# Tuning an antibody against an HMA domain

The target, an HMA domain-containing protein from Petrotogaceae: MKYIFDVPDMSCNHCKMNIEKQLKFSGSVSNFKVNLENKTVEVETNESPEKIQNLLEEIGYPPKLLSQE

The starting antibody Fv: VH: QVQLVQSGGEVKKPGASVKVSCKASGYVSAASLASWVRQAPGQGLEWMGWISPFFDNTNYEQKFQGRVTMTTDTSTGTAYMELRSLTSDDTAVYYCARERYDKDLRELYGGMAVWGQGTTVTVSS VL: DIQLTQSPDSLAVSLGERATINCKSSQSLLDEDYDIEELAWYQQKPGQPPKLLIYWVSDLESGVPDRFSGSGSGTDFTLTISSLQAEDVAVYYCQQEYNIKWTFGGGTKVDIK

The two are predicted to dock like this:
Amino acid sequence: MKYIFDVPDMSCNHCKMNIEKQLKFSGSVSNFKVNLENKTVEVETNESPEKIQNLLEEIGYPPKLLSQE
Amino acid sequence: QVQLVQSGGEVKKPGASVKVSCKASGYVSAASLASWVRQAPGQGLEWMGWISPFFDNTNYEQKFQGRVTMTTDTSTGTAYMELRSLTSDDTAVYYCARERYDKDLRELYGGMAVWGQGTTVTVSS
Amino acid sequence: DIQLTQSPDSLAVSLGERATINCKSSQSLLDEDYDIEELAWYQQKPGQPPKLLIYWVSDLESGVPDRFSGSGSGTDFTLTISSLQAEDVAVYYCQQEYNIKWTFGGGTKVDIK
Repeated sequence: MKYIFDVPDMSCNHCKMNIEKQLKFSGSVSNFKVNLENKTVEVETNESPEKIQNLLEEIGYPPKLLSQE
Repeated sequence: QVQLVQSGGEVKKPGASVKVSCKASGYVSAASLASWVRQAPGQGLEWMGWISPFFDNTNYEQKFQGRVTMTTDTSTGTAYMELRSLTSDDTAVYYCARERYDKDLRELYGGMAVWGQGTTVTVSS
Repeated sequence: DIQLTQSPDSLAVSLGERATINCKSSQSLLDEDYDIEELAWYQQKPGQPPKLLIYWVSDLESGVPDRFSGSGSGTDFTLTISSLQAEDVAVYYCQQEYNIKWTFGGGTKVDIK
């Protein structure tokens, strides 16, 4: 499944790096793309979108699900 | 501030196993990796592996692959490390460590700012 | 796998003088998409767990004196103690979190000359 999240509080390179570090270390995310300019996070995973949302909320970047495939 | 409290020291015979616990005395985020680091007498720090409580995913240093199991119990805030088939080379102080998380700011900081007191494991015949 | 090589293995510095510790990574810790590198420094005194001093190359952990500073990029990193104090006698370790398999440097023992 591929999910795209709006992450409006992602305002700097540190924010982007923190999100990428969490996704990189997940073990359940096969591919991800974090776009600071558009403030979006794209994730390919077999996890539920709620699990990804809960992670992002926990580390201070509340998301909104924009799309899923 | 969060403290990590580890289980007490143990004396083991070669071939036995040891399981060390590491309990947080406050809130720790499941997004914070639980890392295990050991130090043999007079030696440097040796990273053993980490576990992600959020994803239930582990990564072990190659020399421990097949001998170590790391788990967490998120309901109690406790991480565990079990090392099997012990030899005298496994005599060390074992530490758990975590990144600092500020619950009020919802911020996870870099580096391992929170360490347990260490657990001495002695393997002798 | 990323190896970290510290130098020197030990050094002796007079009180109030500058101590400089180097850490060299076997591969670059620089991500081309960010300016942040996952390199940390720890202090360890006998019988104690390590204490985090610096994270992300140069960010000072809360409560750490400002005589400690970190610098560097890519493969070469430095911990500097601008004016050595008696309580700074310890072993210092660098550590990387860039790769999923984390590693420590071999340590540098700092003593008073």

Numbering is sequential along each chain. Antibody residues are labelled heavy or light, and unlabelled residues belong to the target. Every structure and outcome here is computed, with nothing measured at the bench.

The site is mostly helical. Target F25 sits among heavy L33, heavy W50, light I100 and light W102, while nearby K21 forms salt bridges with heavy E99, light E38 and light E97. The light chain also covers H14 and M17, and the heavy chain reaches across to K51, L55 and E58.

Each step makes one change to the parent, the best design so far, and is compared with it. Only a change that ranks better is carried forward.

## The light chain along H14 to F25

Step 1, light I100→Y in CDR-L3, ranks worse. The isoleucine rests against F25, whereas the tyrosine lies against K24 and hydrogen bonds to the V29 backbone. Light E97 gains a salt bridge to K24, but heavy CDR-H3 loses hydrogen bonds to E57 and E58. The new contacts apparently do not repay the losses.

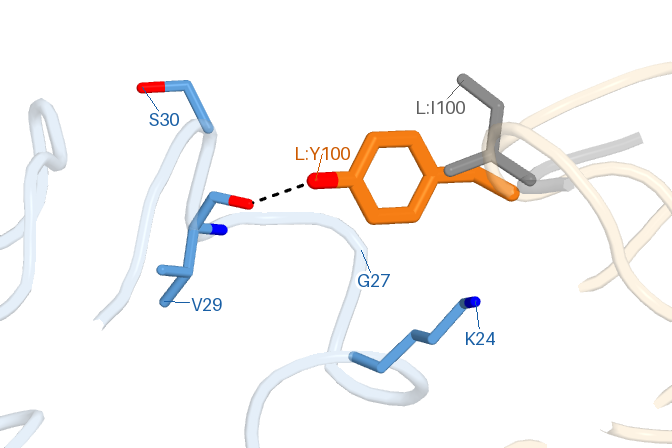
Light I100→Y near target K24, G27, V29 and S30, with the old binder laid onto the new pose, the old side chain gray, the new one orange and target residues blue. Each close-up shows one of several predicted models, with close polar atoms joined by dashes; the text counts only contacts that most of the models share.

Step 2 tries light I100→T, and the ranking hardly moves. The smaller, more polar threonine only grazes F25, so close contact from this position seems dispensable.

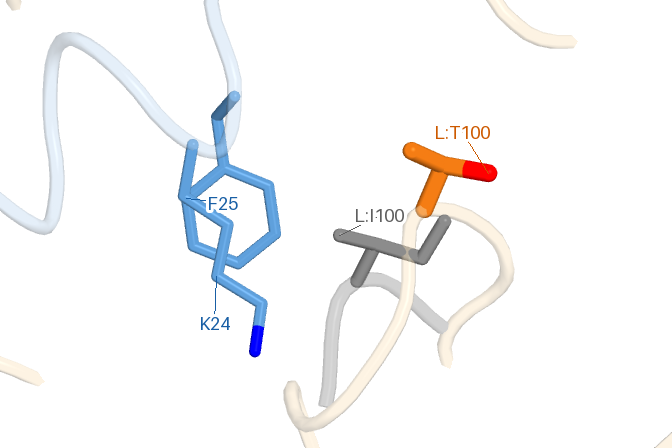
Light I100→T beside target K24 and F25.

With light I36→F in CDR-L1, step 3 ranks about level with the parent. The ring meets H14 and M17 just as the isoleucine does, and the extra bulk brings no clear benefit.

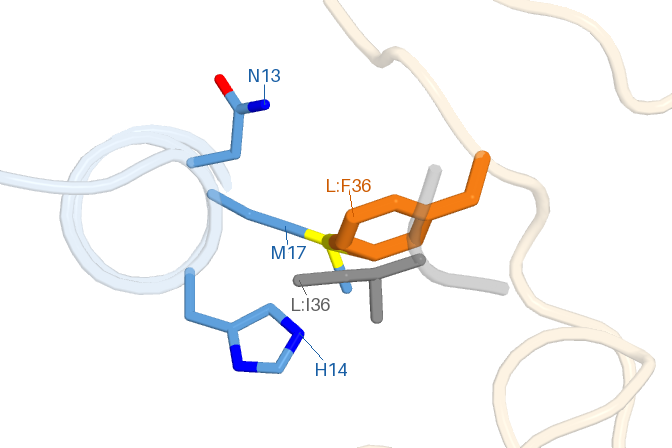
Light I36→F with target N13, H14 and M17.

## Heavy loops near N18 and S26

Step 4 makes heavy E107→R in CDR-H3, and the modelled interface improves. The glutamate has no lasting target contact, and the arginine only brushes N18, but neighbouring heavy L108 now settles against Q22. Reversing the charge may alter how the loop sits, though the direct contacts explain little. This design becomes the parent.

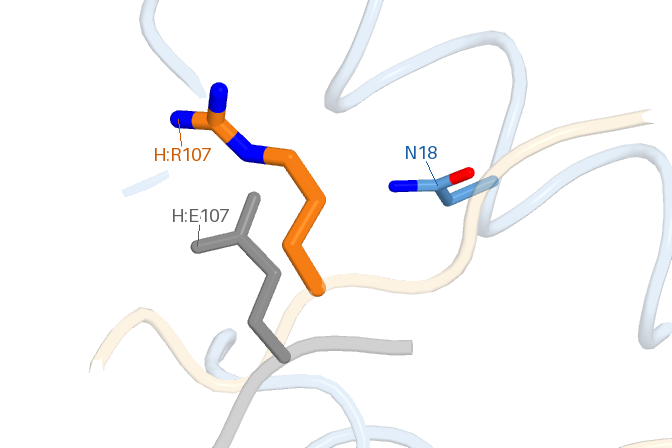
Heavy E107→R near target N18.

In step 5, heavy F55→N in CDR-H2 ranks worse. The phenylalanine lies across S26, K51 and L55, while the asparagine offers a hydrogen bond to the S26 backbone. A short polar group is probably a poor substitute for a ring that covers nonpolar surface.

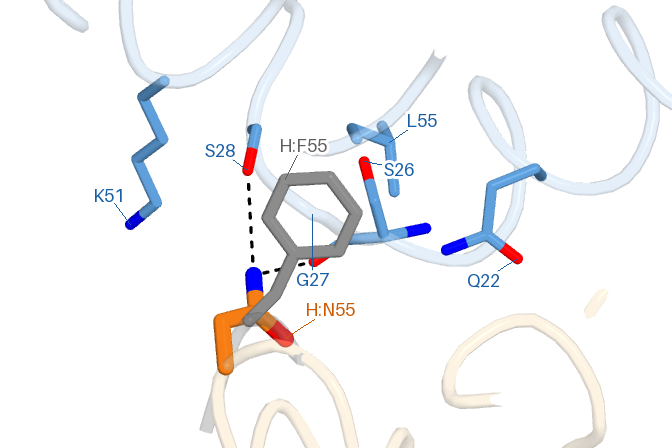
Heavy F55→N with target Q22, S26, G27, S28, K51 and L55.

## In and around CDR-L1

Step 6, light Y55→S in the framework, leaves the ranking much as it was. Neither side chain holds a stable contact with the target. Some contacts elsewhere drop out, including a salt bridge from light D35 to K16, without evident cost.

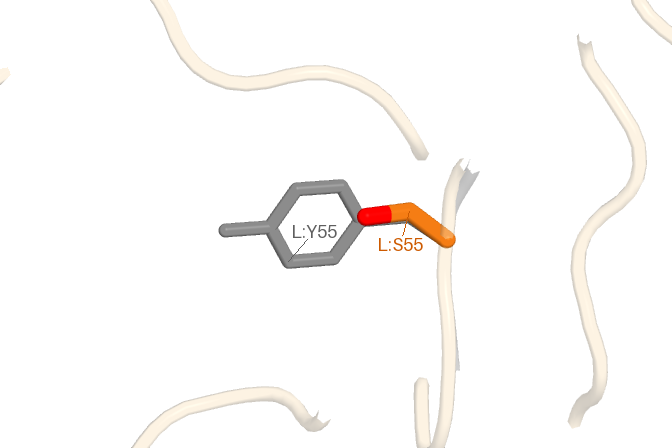
Light Y55→S, with the old binder overlaid on the new pose and no target residue close enough to draw.

Step 7 brings light Y34→M, and the modelled interface deteriorates. In the parent, the tyrosine spreads over E20, K21, K24 and F32, of which methionine keeps only E20. A broad ring likely covers the long side chains of this helix better than a narrow, flexible one can.

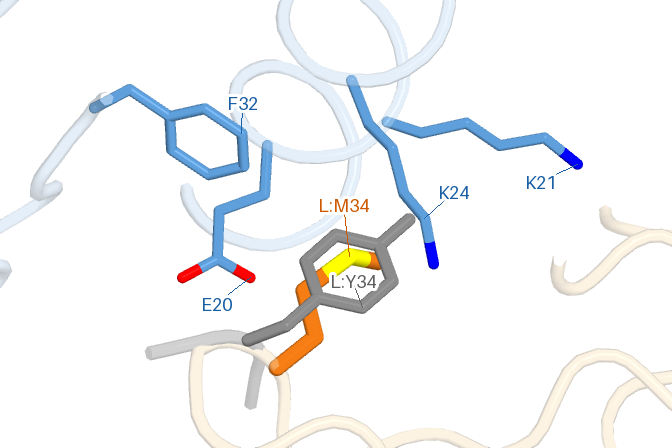
Light Y34→M with target E20, K21, K24 and F32.

Light I36→L, in step 8, ranks about the same. Isoleucine touches M17 in this parent, and leucine reaches H14 as well, with mixed gains and losses elsewhere. Together with step 3, this suggests the position accepts several hydrophobic shapes.

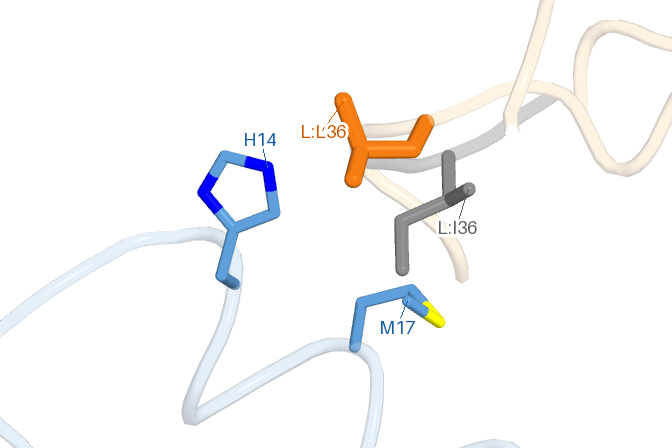
Light I36→L beside target H14 and M17, with the old binder overlaid on the new pose.

## The second CDR of each chain

Step 9 tests heavy F55→S, which ranks worse. Like asparagine, serine hydrogen bonds to the S26 backbone and gives up the ring's contact with K51 and L55. Both small polar residues make the same trade with the same result, which points to hydrophobic coverage as this position's job.

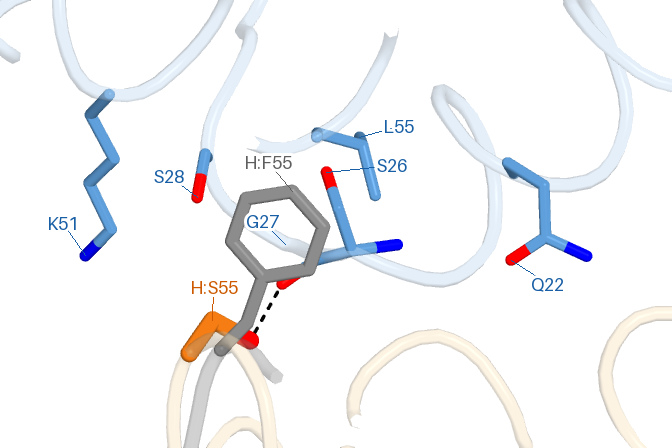
Heavy F55→S with target Q22, S26, G27, S28, K51 and L55.

After light V57→A in step 10, the modelled interface deteriorates. Neither residue at this CDR-L2 position stays in touch with the target, yet the antibody shifts its pose. Heavy Y27, heavy S29 and heavy Y101 lose hydrogen bonds to E58, while CDR-H3 finds new ones along I59 to Y61. The valine may support the binding geometry indirectly.

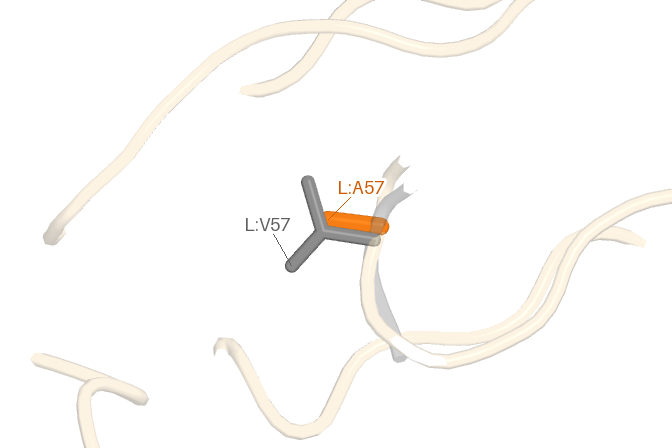
Light V57→A, with the old binder overlaid on the new pose and no target residue within drawing range.

Step 11, light D59→Y, makes no real difference to the ranking. The aspartate hydrogen bonds to H14, and the tyrosine finds no lasting partner. That bond appears to be expendable.

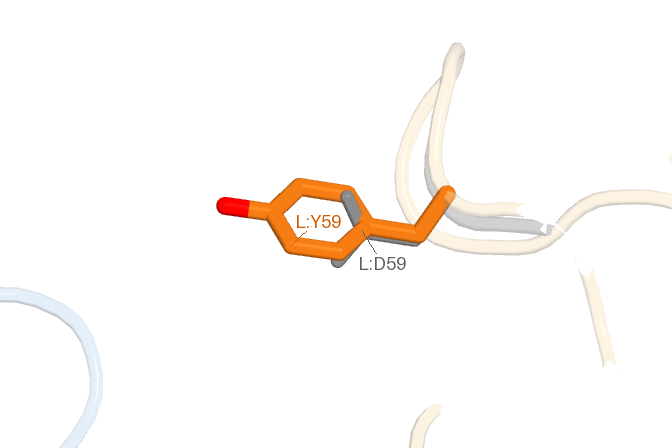
Light D59→Y, with the old binder laid onto the new pose and no target residue near enough to show.

In step 12, heavy N57→L ranks far worse. The parent's asparagine sits against S26 and hydrogen bonds to its backbone. Leucine is similar in size, but its side chain cannot make that bond and only skims F25. Heavy F54 also loses its packing against K51, and CDR-H3 loses bonds to the E57 and E58 backbones. Helix ends expose backbone groups that need polar partners, which may be why an amide suits this spot.

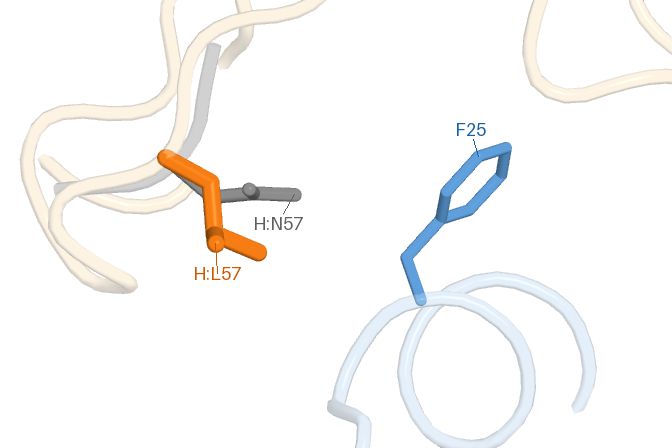
Heavy N57→L near target F25, with the old binder overlaid on the new pose.

## Around F25 and the neighbouring helix

Step 13, light W102→R in CDR-L3, ranks better and gives the new parent. The tryptophan presses against F25, which the arginine scarcely reaches, and the pose shifts. Heavy Y109 comes against N18 and K21, and the heavy R106 backbone bonds to N18, while heavy E99 loses its salt bridge to K21. The gain plausibly comes from this rearrangement, since the arginine itself contacts so little.

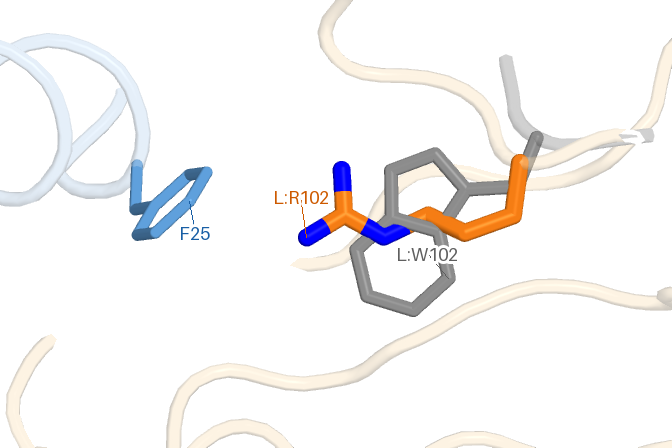
Light W102→R near target F25, with the old binder laid onto the new pose.

With heavy S52→H in step 14, the modelled interface improves. The serine makes only glancing contact with F25. Histidine fits against both F25 and Q22 and hydrogen bonds to Q22, so its polar ring seems to fill spare room while giving the glutamine a partner. The change is carried forward.

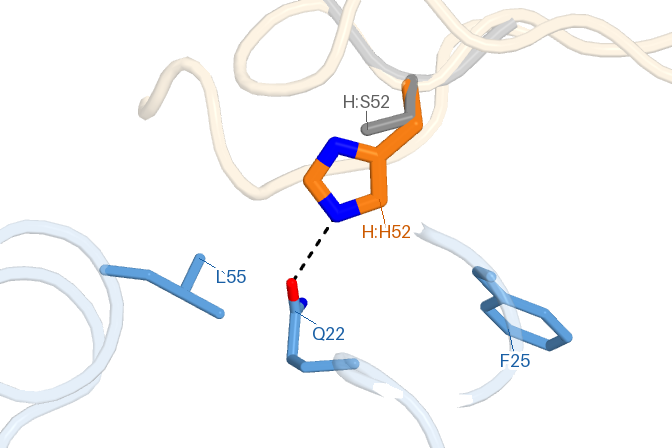
Heavy S52→H with target Q22, F25 and L55.

Step 15, heavy F54→W, comes out about even with the parent. Tryptophan keeps the phenylalanine's contacts with K51, N54 and L55, extends to E58 and adds hydrogen bonding to K51. The contacts do not explain why these additions bring no gain.

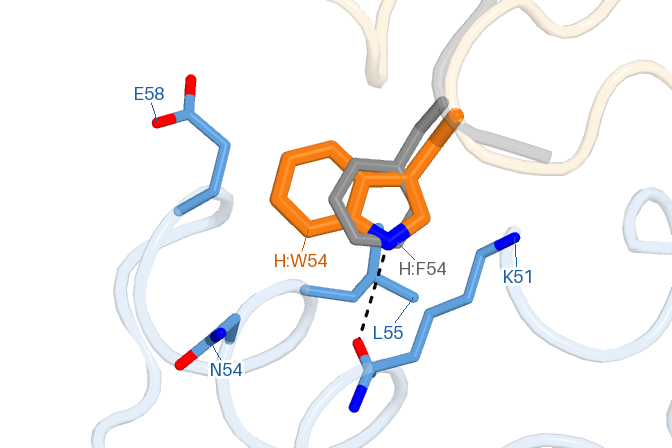
Heavy F54→W with target K51, N54, L55 and E58.

In step 16, light R102→N ranks worse. Asparagine loses even the arginine's faint touch on F25. The salt bridge from heavy E99 to K21 returns, but heavy Y101 and heavy K103 lose contact with I59, and the latter also loses its bond to the E58 backbone. This again suggests that light position 102 acts through the placement of CDR-H3.

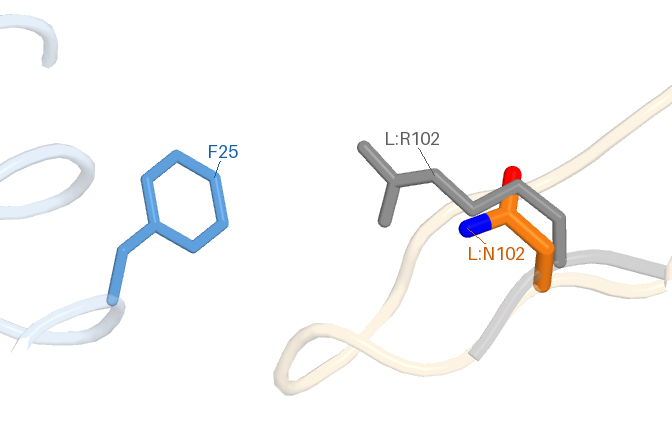
Light R102→N near target F25.

## The whole interface

The best design combines heavy E107→R + light W102→R + heavy S52→H. It ranks far better than the start, and its interface is predicted with confidence.

Its sequence: VH: QVQLVQSGGEVKKPGASVKVSCKASGYVSAASLASWVRQAPGQGLEWMGWIHPFFDNTNYEQKFQGRVTMTTDTSTGTAYMELRSLTSDDTAVYYCARERYDKDLRRLYGGMAVWGQGTTVTVSS VL: DIQLTQSPDSLAVSLGERATINCKSSQSLLDEDYDIEELAWYQQKPGQPPKLLIYWVSDLESGVPDRFSGSGSGTDFTLTISSLQAEDVAVYYCQQEYNIKRTFGGGTKVDIK

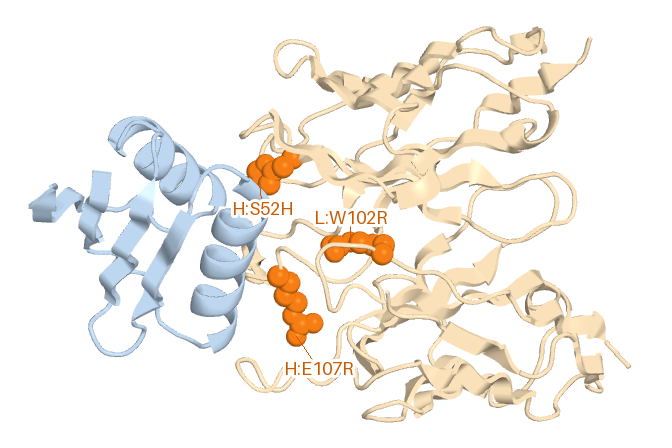
The whole final complex, with the target pale blue, the binder pale orange and side chains that differ from the start as orange spheres.

The predictions favor a binder that surrounds target F25 with nonpolar surface and offers hydrogen bonds to Q22. Heavy L33, heavy W50 and light I100 supply the surface, and heavy H52 and heavy Y109 do both jobs. Heavy Y27, heavy S29 and CDR-H3 hydrogen bond to E58, while light E38 pairs with K21.

Among the positions varied, they favor aromatic rings at heavy 55 and light 34, histidine at heavy 52 and an asparagine at heavy 57 that bonds to the target backbone. Arginines at heavy 107 and light 102 are also preferred, apparently for indirect reasons. Light 36 tolerates different hydrophobic residues, and heavy 54 takes phenylalanine or tryptophan.

The change they disfavor most is leucine at heavy 57. Others to avoid are small polar residues at heavy 55, methionine at light 34, tyrosine at light 100, asparagine at light 102 and alanine at light 57, a position that matters in the models even without a stable target contact.